A tryptophan beside the active-site cysteines was the most distinctive residue of this site on the target, the small redox protein thioredoxin. The binder was a nanobody, numbered here sequentially rather than by an antibody scheme. All structures were predicted, and every verdict on binding was computed from them, not measured.

Target sequence: MTKYIKDINDTSFDKDVLKSKLPVLVDFWAGWCVPCKTVSIILDEISKKYINKIKIVKINVDLNKIVPEKFNIRGIPTLILFKNGKNIAQKVGSLTKNELISFIDNNI

Starting nanobody: EVQLVESGGGLVQPGGSLTLSCAASGFSISTYDLAWYRQAPGKKRELVAGIDEGGGTFYMDSVKGRFTISRDNAKNSVYLQMNSLRAEDTAVYYCAAHSYGDIDLSYWGQGTLVTVSS

Modelled complex:
């Protein structure tokens, strides 16, 4: 449980991600996905570091089908960094904490 | 034809045990994440336990220590050992195969009923 990471859905994606003034890191995940749980833990650990620098949101691909299809999400976990409503960086598969920090820092 | 077929459900007394089996045909489970779900009447289907292709497992909190998921790739099967059963475990149990490499590849069984009642 984290106070800095929001669960979003198909209906809130436009407002929470595409129209955000901050860059938004989107984590596409599912409950059955073990490597997704590792990424979720890492996101919780780093979320305070990025307060006011990025938004971090999660979207469950079992409960939401529109956004994953729109962005052609096939593999999970998938992290997409959005800036000004555009996908500016994407990573498919699990990653270490340092790799996640580098992914964010190199693209903001 | 791709199939997942659950078996082993039935009526059991509280505190009892059951082993659920799920046999796959038409595909190999070796590259899939396998999971058991359950759905009680009037409730949403919930994820109970999962096991990835590397053998990593997870469990919902209410079943930890009581349920054990396992897989046997040679027999193309996944199992759920359910011990210390409670009335709240009453549900239709479903086996599913997922691929984290392609989320559009999911297969589901038809379900097996577990009833825990005195």

In the starting model, that tryptophan, target Trp32, touched binder Asp33 in CDR1, Leu47 in the framework, Phe58 in CDR2, and His98, Tyr100 and Ile103 in CDR3. CDR2 also met target Val34, while CDR3 ran along the target loop from Ile73 to Ile76. This design served as the first lead.

## Mutant 1: positions 33 and 101

Binder Asp33, which rested on target Trp32, became Arg, and Gly101, which grazed target Arg74 and Gly75, became Asn. When both mutations were introduced, the predicted complex was weaker. No reliable pose emerged, so neither could be singled out.

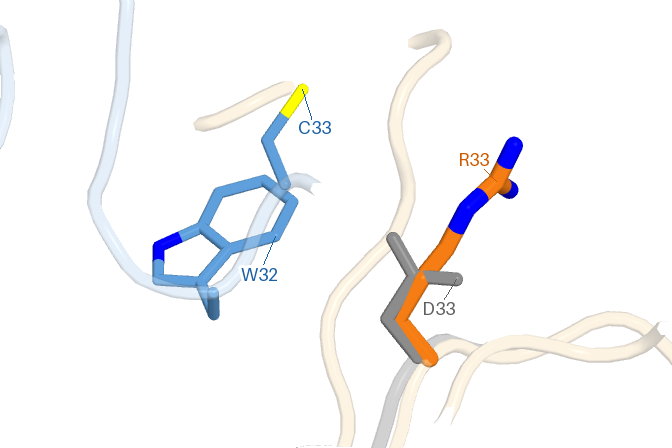
Asp33 to Arg, with the old side chain in gray, the new one in orange, and target Trp32 and Cys33 in blue. Here and below, any dashes link polar atoms that lie close in one sampled model; only those that persist from model to model count as bonds in the text.

## Mutant 2: positions 102 and 104

Asp102 to Thr and Asp104 to Glu changed two CDR3 residues that formed salt bridges with target Arg74. The result was a looser predicted binder than the current lead. Its placement was uncertain, but removing one charge and moving the other outward may have spoiled the pairing with the arginine.

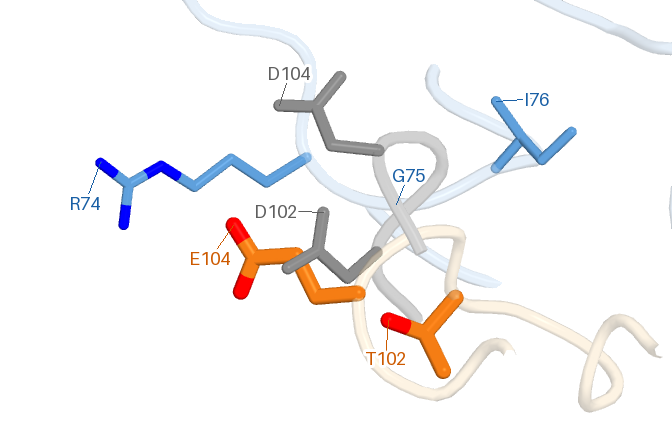
Asp102 to Thr and Asp104 to Glu, with target Arg74, Gly75 and Ile76.

## Mutant 3: position 100

Tyr100 to Phe removed the hydroxyl from a CDR3 residue that lay against target Trp32, Pro35 and Ile76 and shared a backbone hydrogen bond with Ile76. Given this mutation, binding was expected to diminish. There was no dependable pose, and the earlier contacts did not explain the loss.

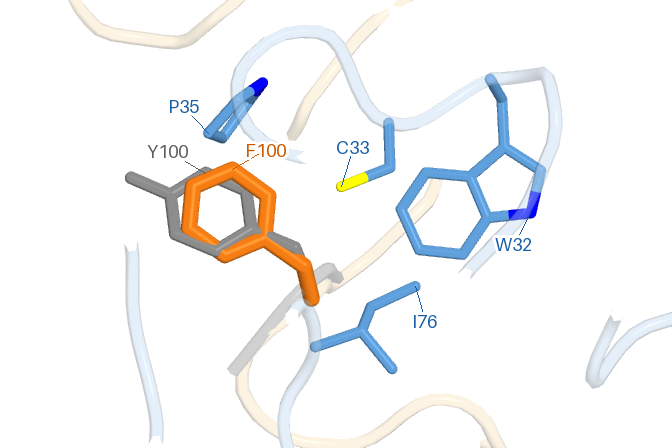
Tyr100 to Phe, with target Trp32, Cys33, Pro35 and Ile76.

## Mutant 4: positions 101 and 103

In CDR3, Gly101 to Trp at the interface edge accompanied Ile103 to His. The isoleucine had touched target Trp32, Val61, Ile73, Arg74 and Ile76, with a backbone hydrogen bond to Arg74. Carrying both, the binder was predicted to attach less firmly. Its contacts were unresolved; either a polar ring among aliphatic side chains or bulk in place of glycine could have been responsible.

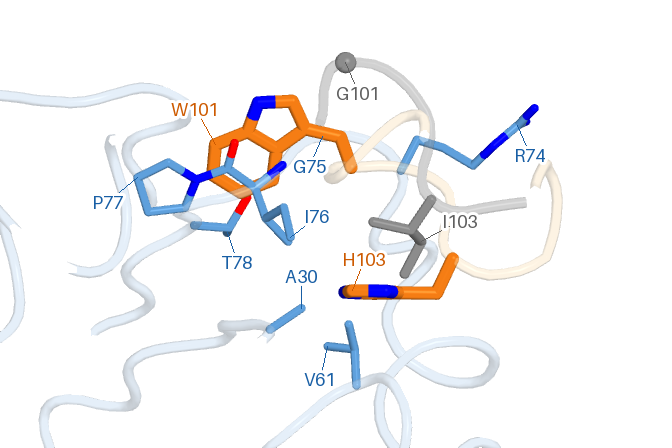
Ile103 to His and Gly101 to Trp, overlaid on the earlier pose near target Val61, Arg74, Gly75 and Ile76.

## Mutant 5: position 58

Phe58 to Ile replaced a CDR2 ring that lay across target Gly31, Trp32, Val34 and Lys37. When it was introduced, the modelled complex was far tighter, and this mutant became the current lead.

Ile58 touched only target Val34, and binder Lys64 came close to the like charge of target Lys37, so the contacts alone did not explain the gain. A compact, branched hydrocarbon perhaps fitted against the valine better than a broad ring.

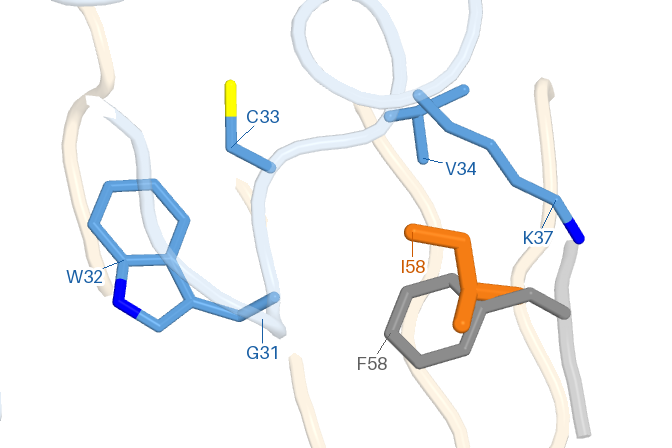
Phe58 to Ile, with target Gly31, Trp32, Val34 and Lys37.

## Mutant 6: positions 102 and 103

Asp102 to Ala and Ile103 to Val were evaluated together. The aspartate had paired with target Arg74, and the isoleucine had contacted target Val61, Arg74 and Ile76. The resulting binder was predicted to be far looser than the current lead. It could not be placed reliably, and the lost charge, the shorter hydrophobic side chain or both may have mattered.

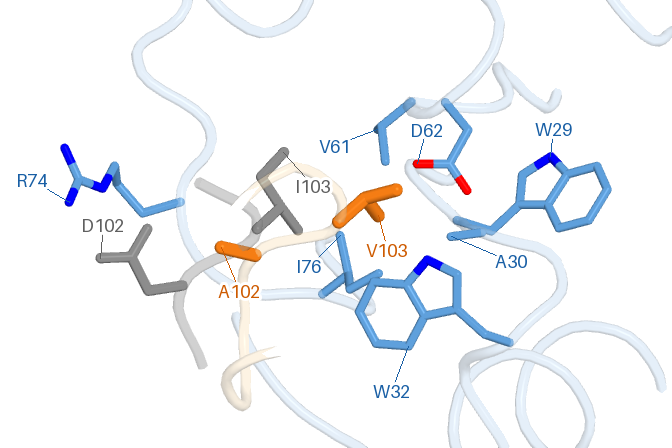
Ile103 to Val and Asp102 to Ala, overlaid on the earlier pose near target Trp32, Val61, Arg74 and Ile76.

## Mutant 7: position 103

Ile103 to Tyr changed only the binder residue seated against target Val61, Arg74 and Ile76. Given this mutation, expected binding was greatly diminished. No trustworthy pose was found. The long, polar-tipped ring was probably a poor match for a space that accommodated isoleucine.

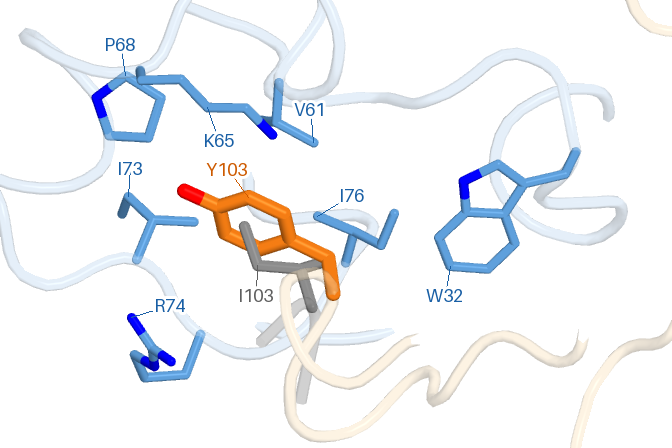
Ile103 to Tyr, with target Val61, Pro68, Ile73, Arg74 and Ile76.

## Mutant 8: position 98

His98 to Tyr enlarged a CDR3 ring that leaned on target Trp32. Carrying it, the binder was expected to attach much less firmly. The new arrangement was uncertain, though tyrosine may have fitted poorly among the other binder residues around the tryptophan.

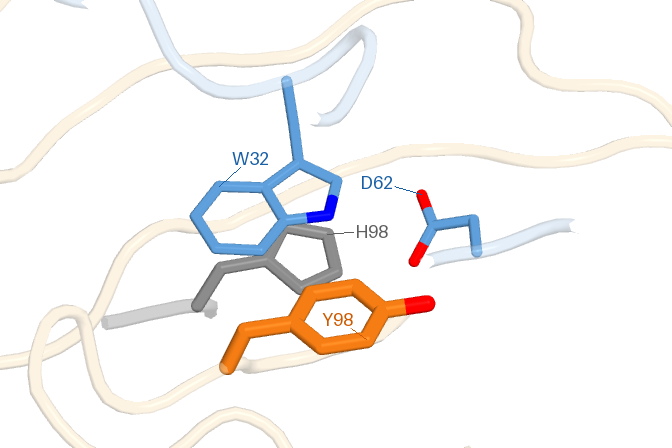
His98 to Tyr, with target Trp32 and Asp62.

## Mutant 9: position 102

Asp102 to Glu lengthened a salt-bridge partner of target Arg74 by one methylene. When it was introduced, the computed complex was far weaker and had no well-defined pose. Since the charge was unchanged, the reach of the carboxylate or aspartate's influence on loop shape probably mattered.

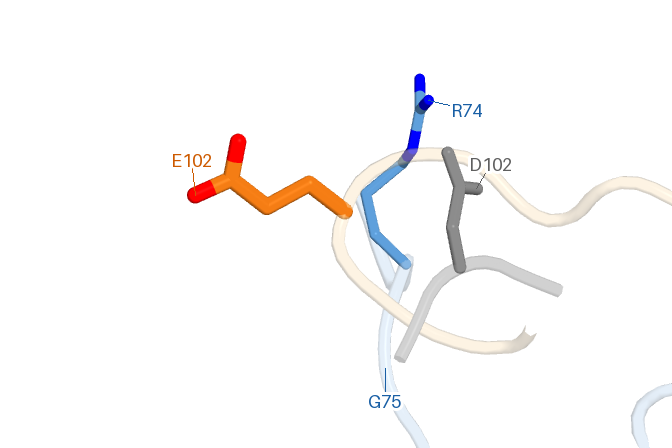
Asp102 to Glu, overlaid on the earlier pose near target Arg74 and Gly75.

## Mutant 10: positions 58 and 103

Ile58 to Tyr and Ile103 to Thr altered the binder's contacts with target Val34 and with target Val61, Arg74 and Ile76, respectively. The pair gave a far looser predicted binder than the current lead. No firm geometry was available. Restoring a ring at 58 and adding polarity at 103 were both plausible costs.

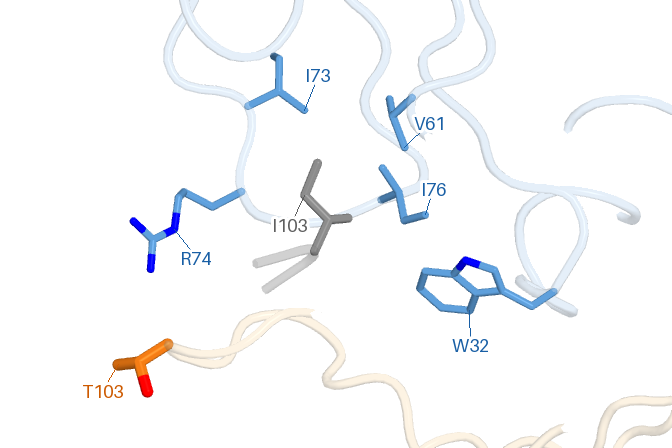
Ile103 to Thr, overlaid on the earlier pose near target Val61, Ile73, Arg74 and Ile76.

## Mutant 11: positions 58 and 99

Ile58 to Asn made the binder's contact with target Val34 polar, while Ser99 to Leu enlarged a CDR3 residue that only brushed target Trp32. Given both, much poorer binding was expected. The pose was unresolved. An amide may have suited the valine poorly, or leucine may have disturbed CDR3.

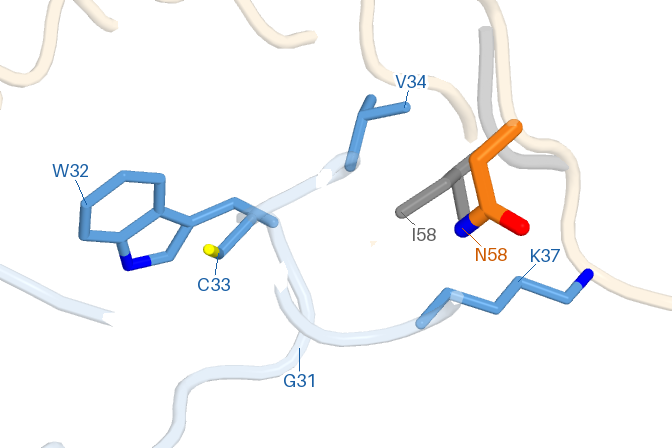
Ile58 to Asn, overlaid on the earlier pose near target Trp32, Val34 and Lys37.

## Mutant 12: position 33

Asp33 to Thr removed the charge from the CDR1 residue against target Trp32. Carrying it, the binder was predicted to attach more firmly, and Thr33 joined Ile58 in the current lead.

Threonine kept the tryptophan contact. Binder Asp102 gained a backbone hydrogen bond with target Arg74, while binder Tyr100 stopped packing against target Ile76. A small neutral side chain was probably easier to bury beside the indole ring than a carboxylate.

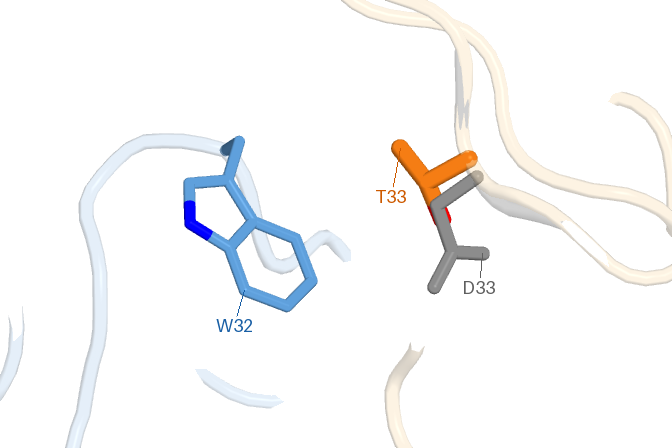
Asp33 to Thr, with target Trp32.

## Mutant 13: position 99

Ser99 to Gly removed a binder side chain at a position that scarcely reached target Trp32. When it was introduced, the predicted complex was far weaker. Gly99 remained a marginal contact, but binder Ile103 gained target Trp32 and lost target Ile73. The extra backbone freedom of glycine may have unsettled CDR3.

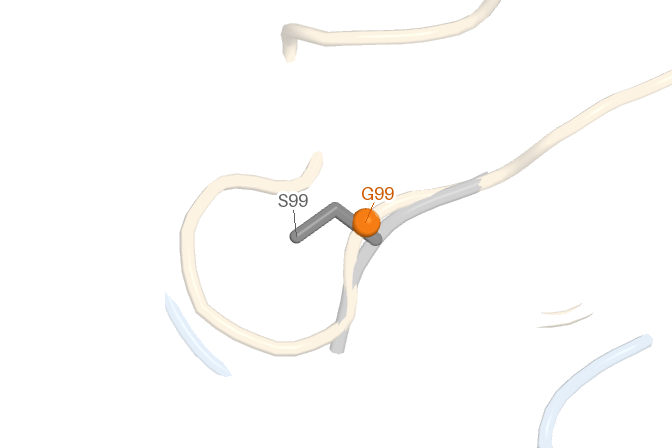
Ser99 to Gly, with no target residue near enough to be drawn.

## Mutant 14: positions 32 and 101

Tyr32 to Phe and Gly101 to Arg were evaluated together. Binder Tyr32 in CDR1 had no persistent target contact, and Gly101 skimmed target Arg74 and Gly75. The result was a tighter predicted binder than the current lead, and both mutations were carried forward.

Phe32 still made no lasting contact, and Arg101 still only skimmed the same residues. The contacts did not explain the gain, and neither mutation could be credited alone.

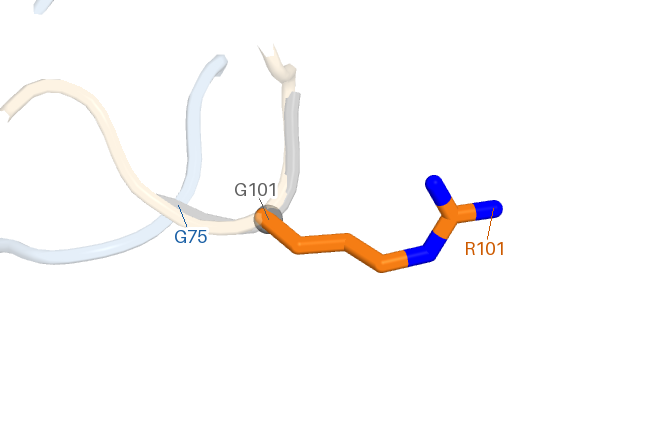
Gly101 to Arg, with target Gly75.

## Mutant 15: position 103

Ile103 to Pro replaced the binder residue that now contacted target Val61, Ile73, Arg74 and Ile76. Given this mutation, expected binding was diminished.

Pro103 lay against target Gly75 and Ile76, and the backbone hydrogen bonds from binder positions 102 and 103 to target Arg74 disappeared. Binder Leu47 lost target Gly31, although binder Asp104 gained a salt bridge with target Lys65. Proline's rigidity and lack of an amide hydrogen likely disrupted the backbone pairing.

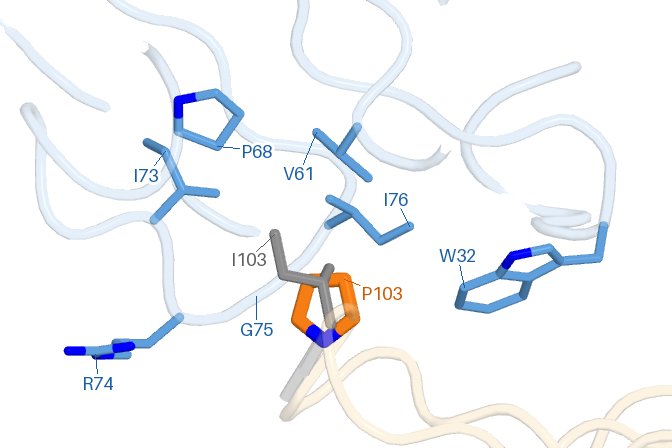
Ile103 to Pro, with target Val61, Ile73, Arg74, Gly75 and Ile76.

## Mutant 16: position 58

Ile58 to Trp enlarged a CDR2 residue that by now touched target Trp32, Cys33, Val34 and Lys37. Carrying it, the binder was modelled as attaching less firmly. Trp58 kept only target Lys37, and binder Tyr100 lost target Cys33. As with phenylalanine, an aromatic ring seemed to fit this surface less well than isoleucine.

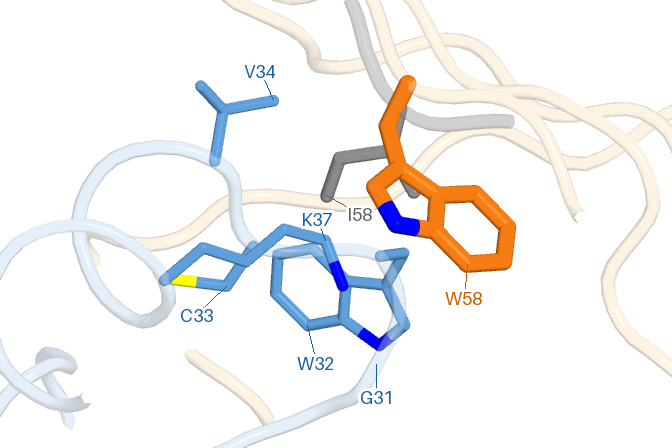
Ile58 to Trp, with target Trp32, Cys33, Val34 and Lys37.

## Mutant 17: positions 52 and 100

Asp52 to Asn neutralized a CDR2 contact with target Val34, and Tyr100 to Ala removed a ring lying on target Trp32, Cys33 and Pro35. When both were introduced, predicted binding was about the same, and the current lead was retained.

Asn52 still met the valine, while Ala100 kept target Trp32 and the backbone hydrogen bond with target Ile76. The ring appeared dispensable here, unless Asn52 offset its loss.

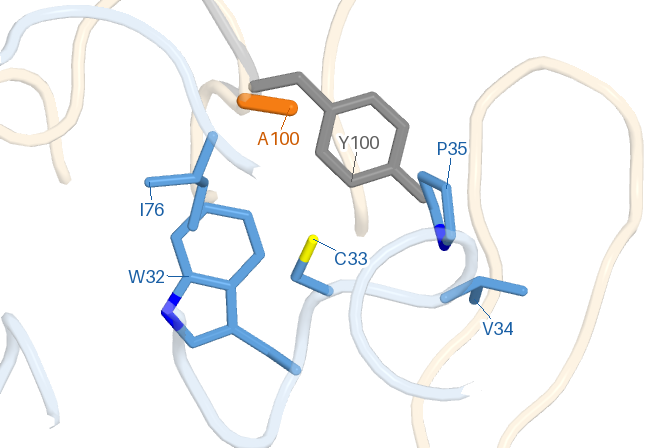
Tyr100 to Ala, with target Trp32, Cys33, Pro35 and Ile76.

## Mutant 18: positions 98 and 100

His98 to Ile and Tyr100 to Met replaced two CDR3 rings on target Trp32, the tyrosine also touching target Cys33 and Pro35. The resulting binder was computed to be far looser than the current lead.

Both positions kept their contacts, and Met100 added packing against target Ile76. Binder Tyr37 and Arg101 gained hydrogen bonds to target Asp62 and Gly75, respectively, and binder Ile103 reached target Trp32. These added contacts left the loss unexplained.

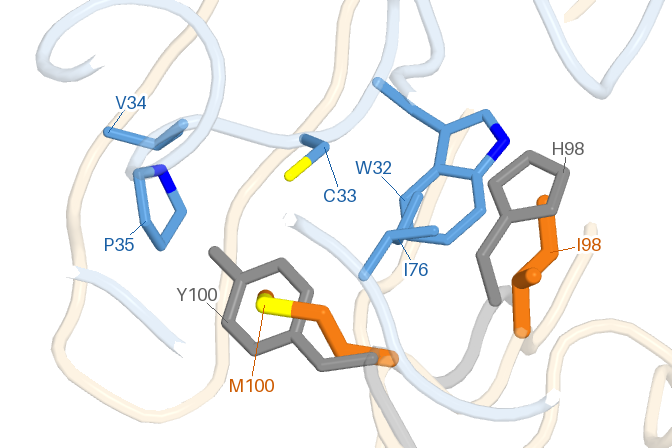
Tyr100 to Met and His98 to Ile, with target Trp32, Cys33, Pro35 and Ile76.

## Mutant 19: positions 52 and 56

Asp52 to Trp and Gly56 to Trp put large rings into CDR2, where the aspartate rested on target Val34 and the glycine grazed it. Given both, binding was expected to fall sharply.

Trp52 reached target Val34 and Pro35, Trp56 stayed peripheral, and binder Tyr100 lost target Cys33 and Pro35. The added bulk may have displaced the tyrosine.

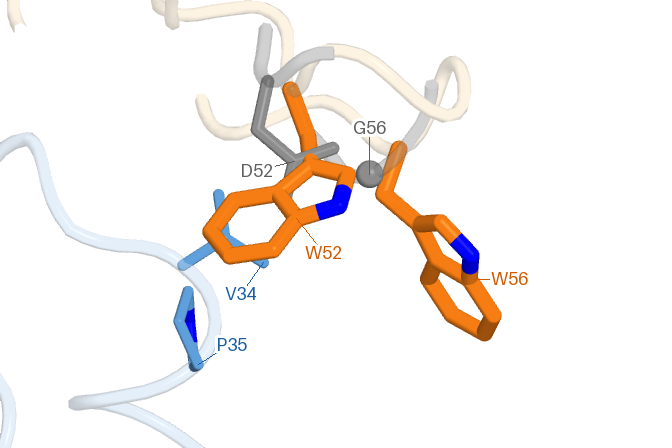
Asp52 to Trp and Gly56 to Trp, with target Val34 and Pro35.

## What the predictions favored

The best design was mutant 14, predicted to bind far better than the start through a confidently modelled interface. It carried Tyr32 to Phe, Asp33 to Thr, Phe58 to Ile and Gly101 to Arg.

Final nanobody: EVQLVESGGGLVQPGGSLTLSCAASGFSISTFTLAWYRQAPGKKRELVAGIDEGGGTIYMDSVKGRFTISRDNAKNSVYLQMNSLRAEDTAVYYCAAHSYRDIDLSYWGQGTLVTVSS

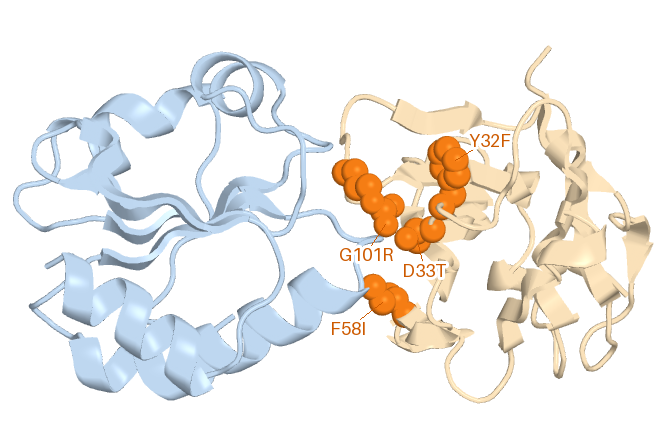
The whole final complex, with the target in pale blue, the binder in pale orange and the side chains that differ from the start as orange spheres.

Around target Trp32 and Val34, the predictions favored modest side chains on the binder: aliphatic Ile at 58 over an aromatic ring, neutral Thr at 33 over Asp, and His at 98 over Tyr. Binder Leu47, Asp52 and Tyr100 completed this surface. The needs of position 100 remained unclear, since Phe scored worse while Ala was tolerated alongside Asn52, with the backbone bond to target Ile76 intact.

Along the target loop from Ile73 to Ile76, they favored binder Asp102 for its salt bridge with target Arg74 and binder Ile103 for its hydrophobic fit, both also bonding to the arginine's backbone. Every mutant that altered either fared worse. Binder Ser99 was worth keeping despite its slight contact, and Phe32 and Arg101 were supported only as a pair. The predictions argued against extra bulk in CDR2, glycine at 99, a longer acid at 102, and proline or an aromatic ring at 103.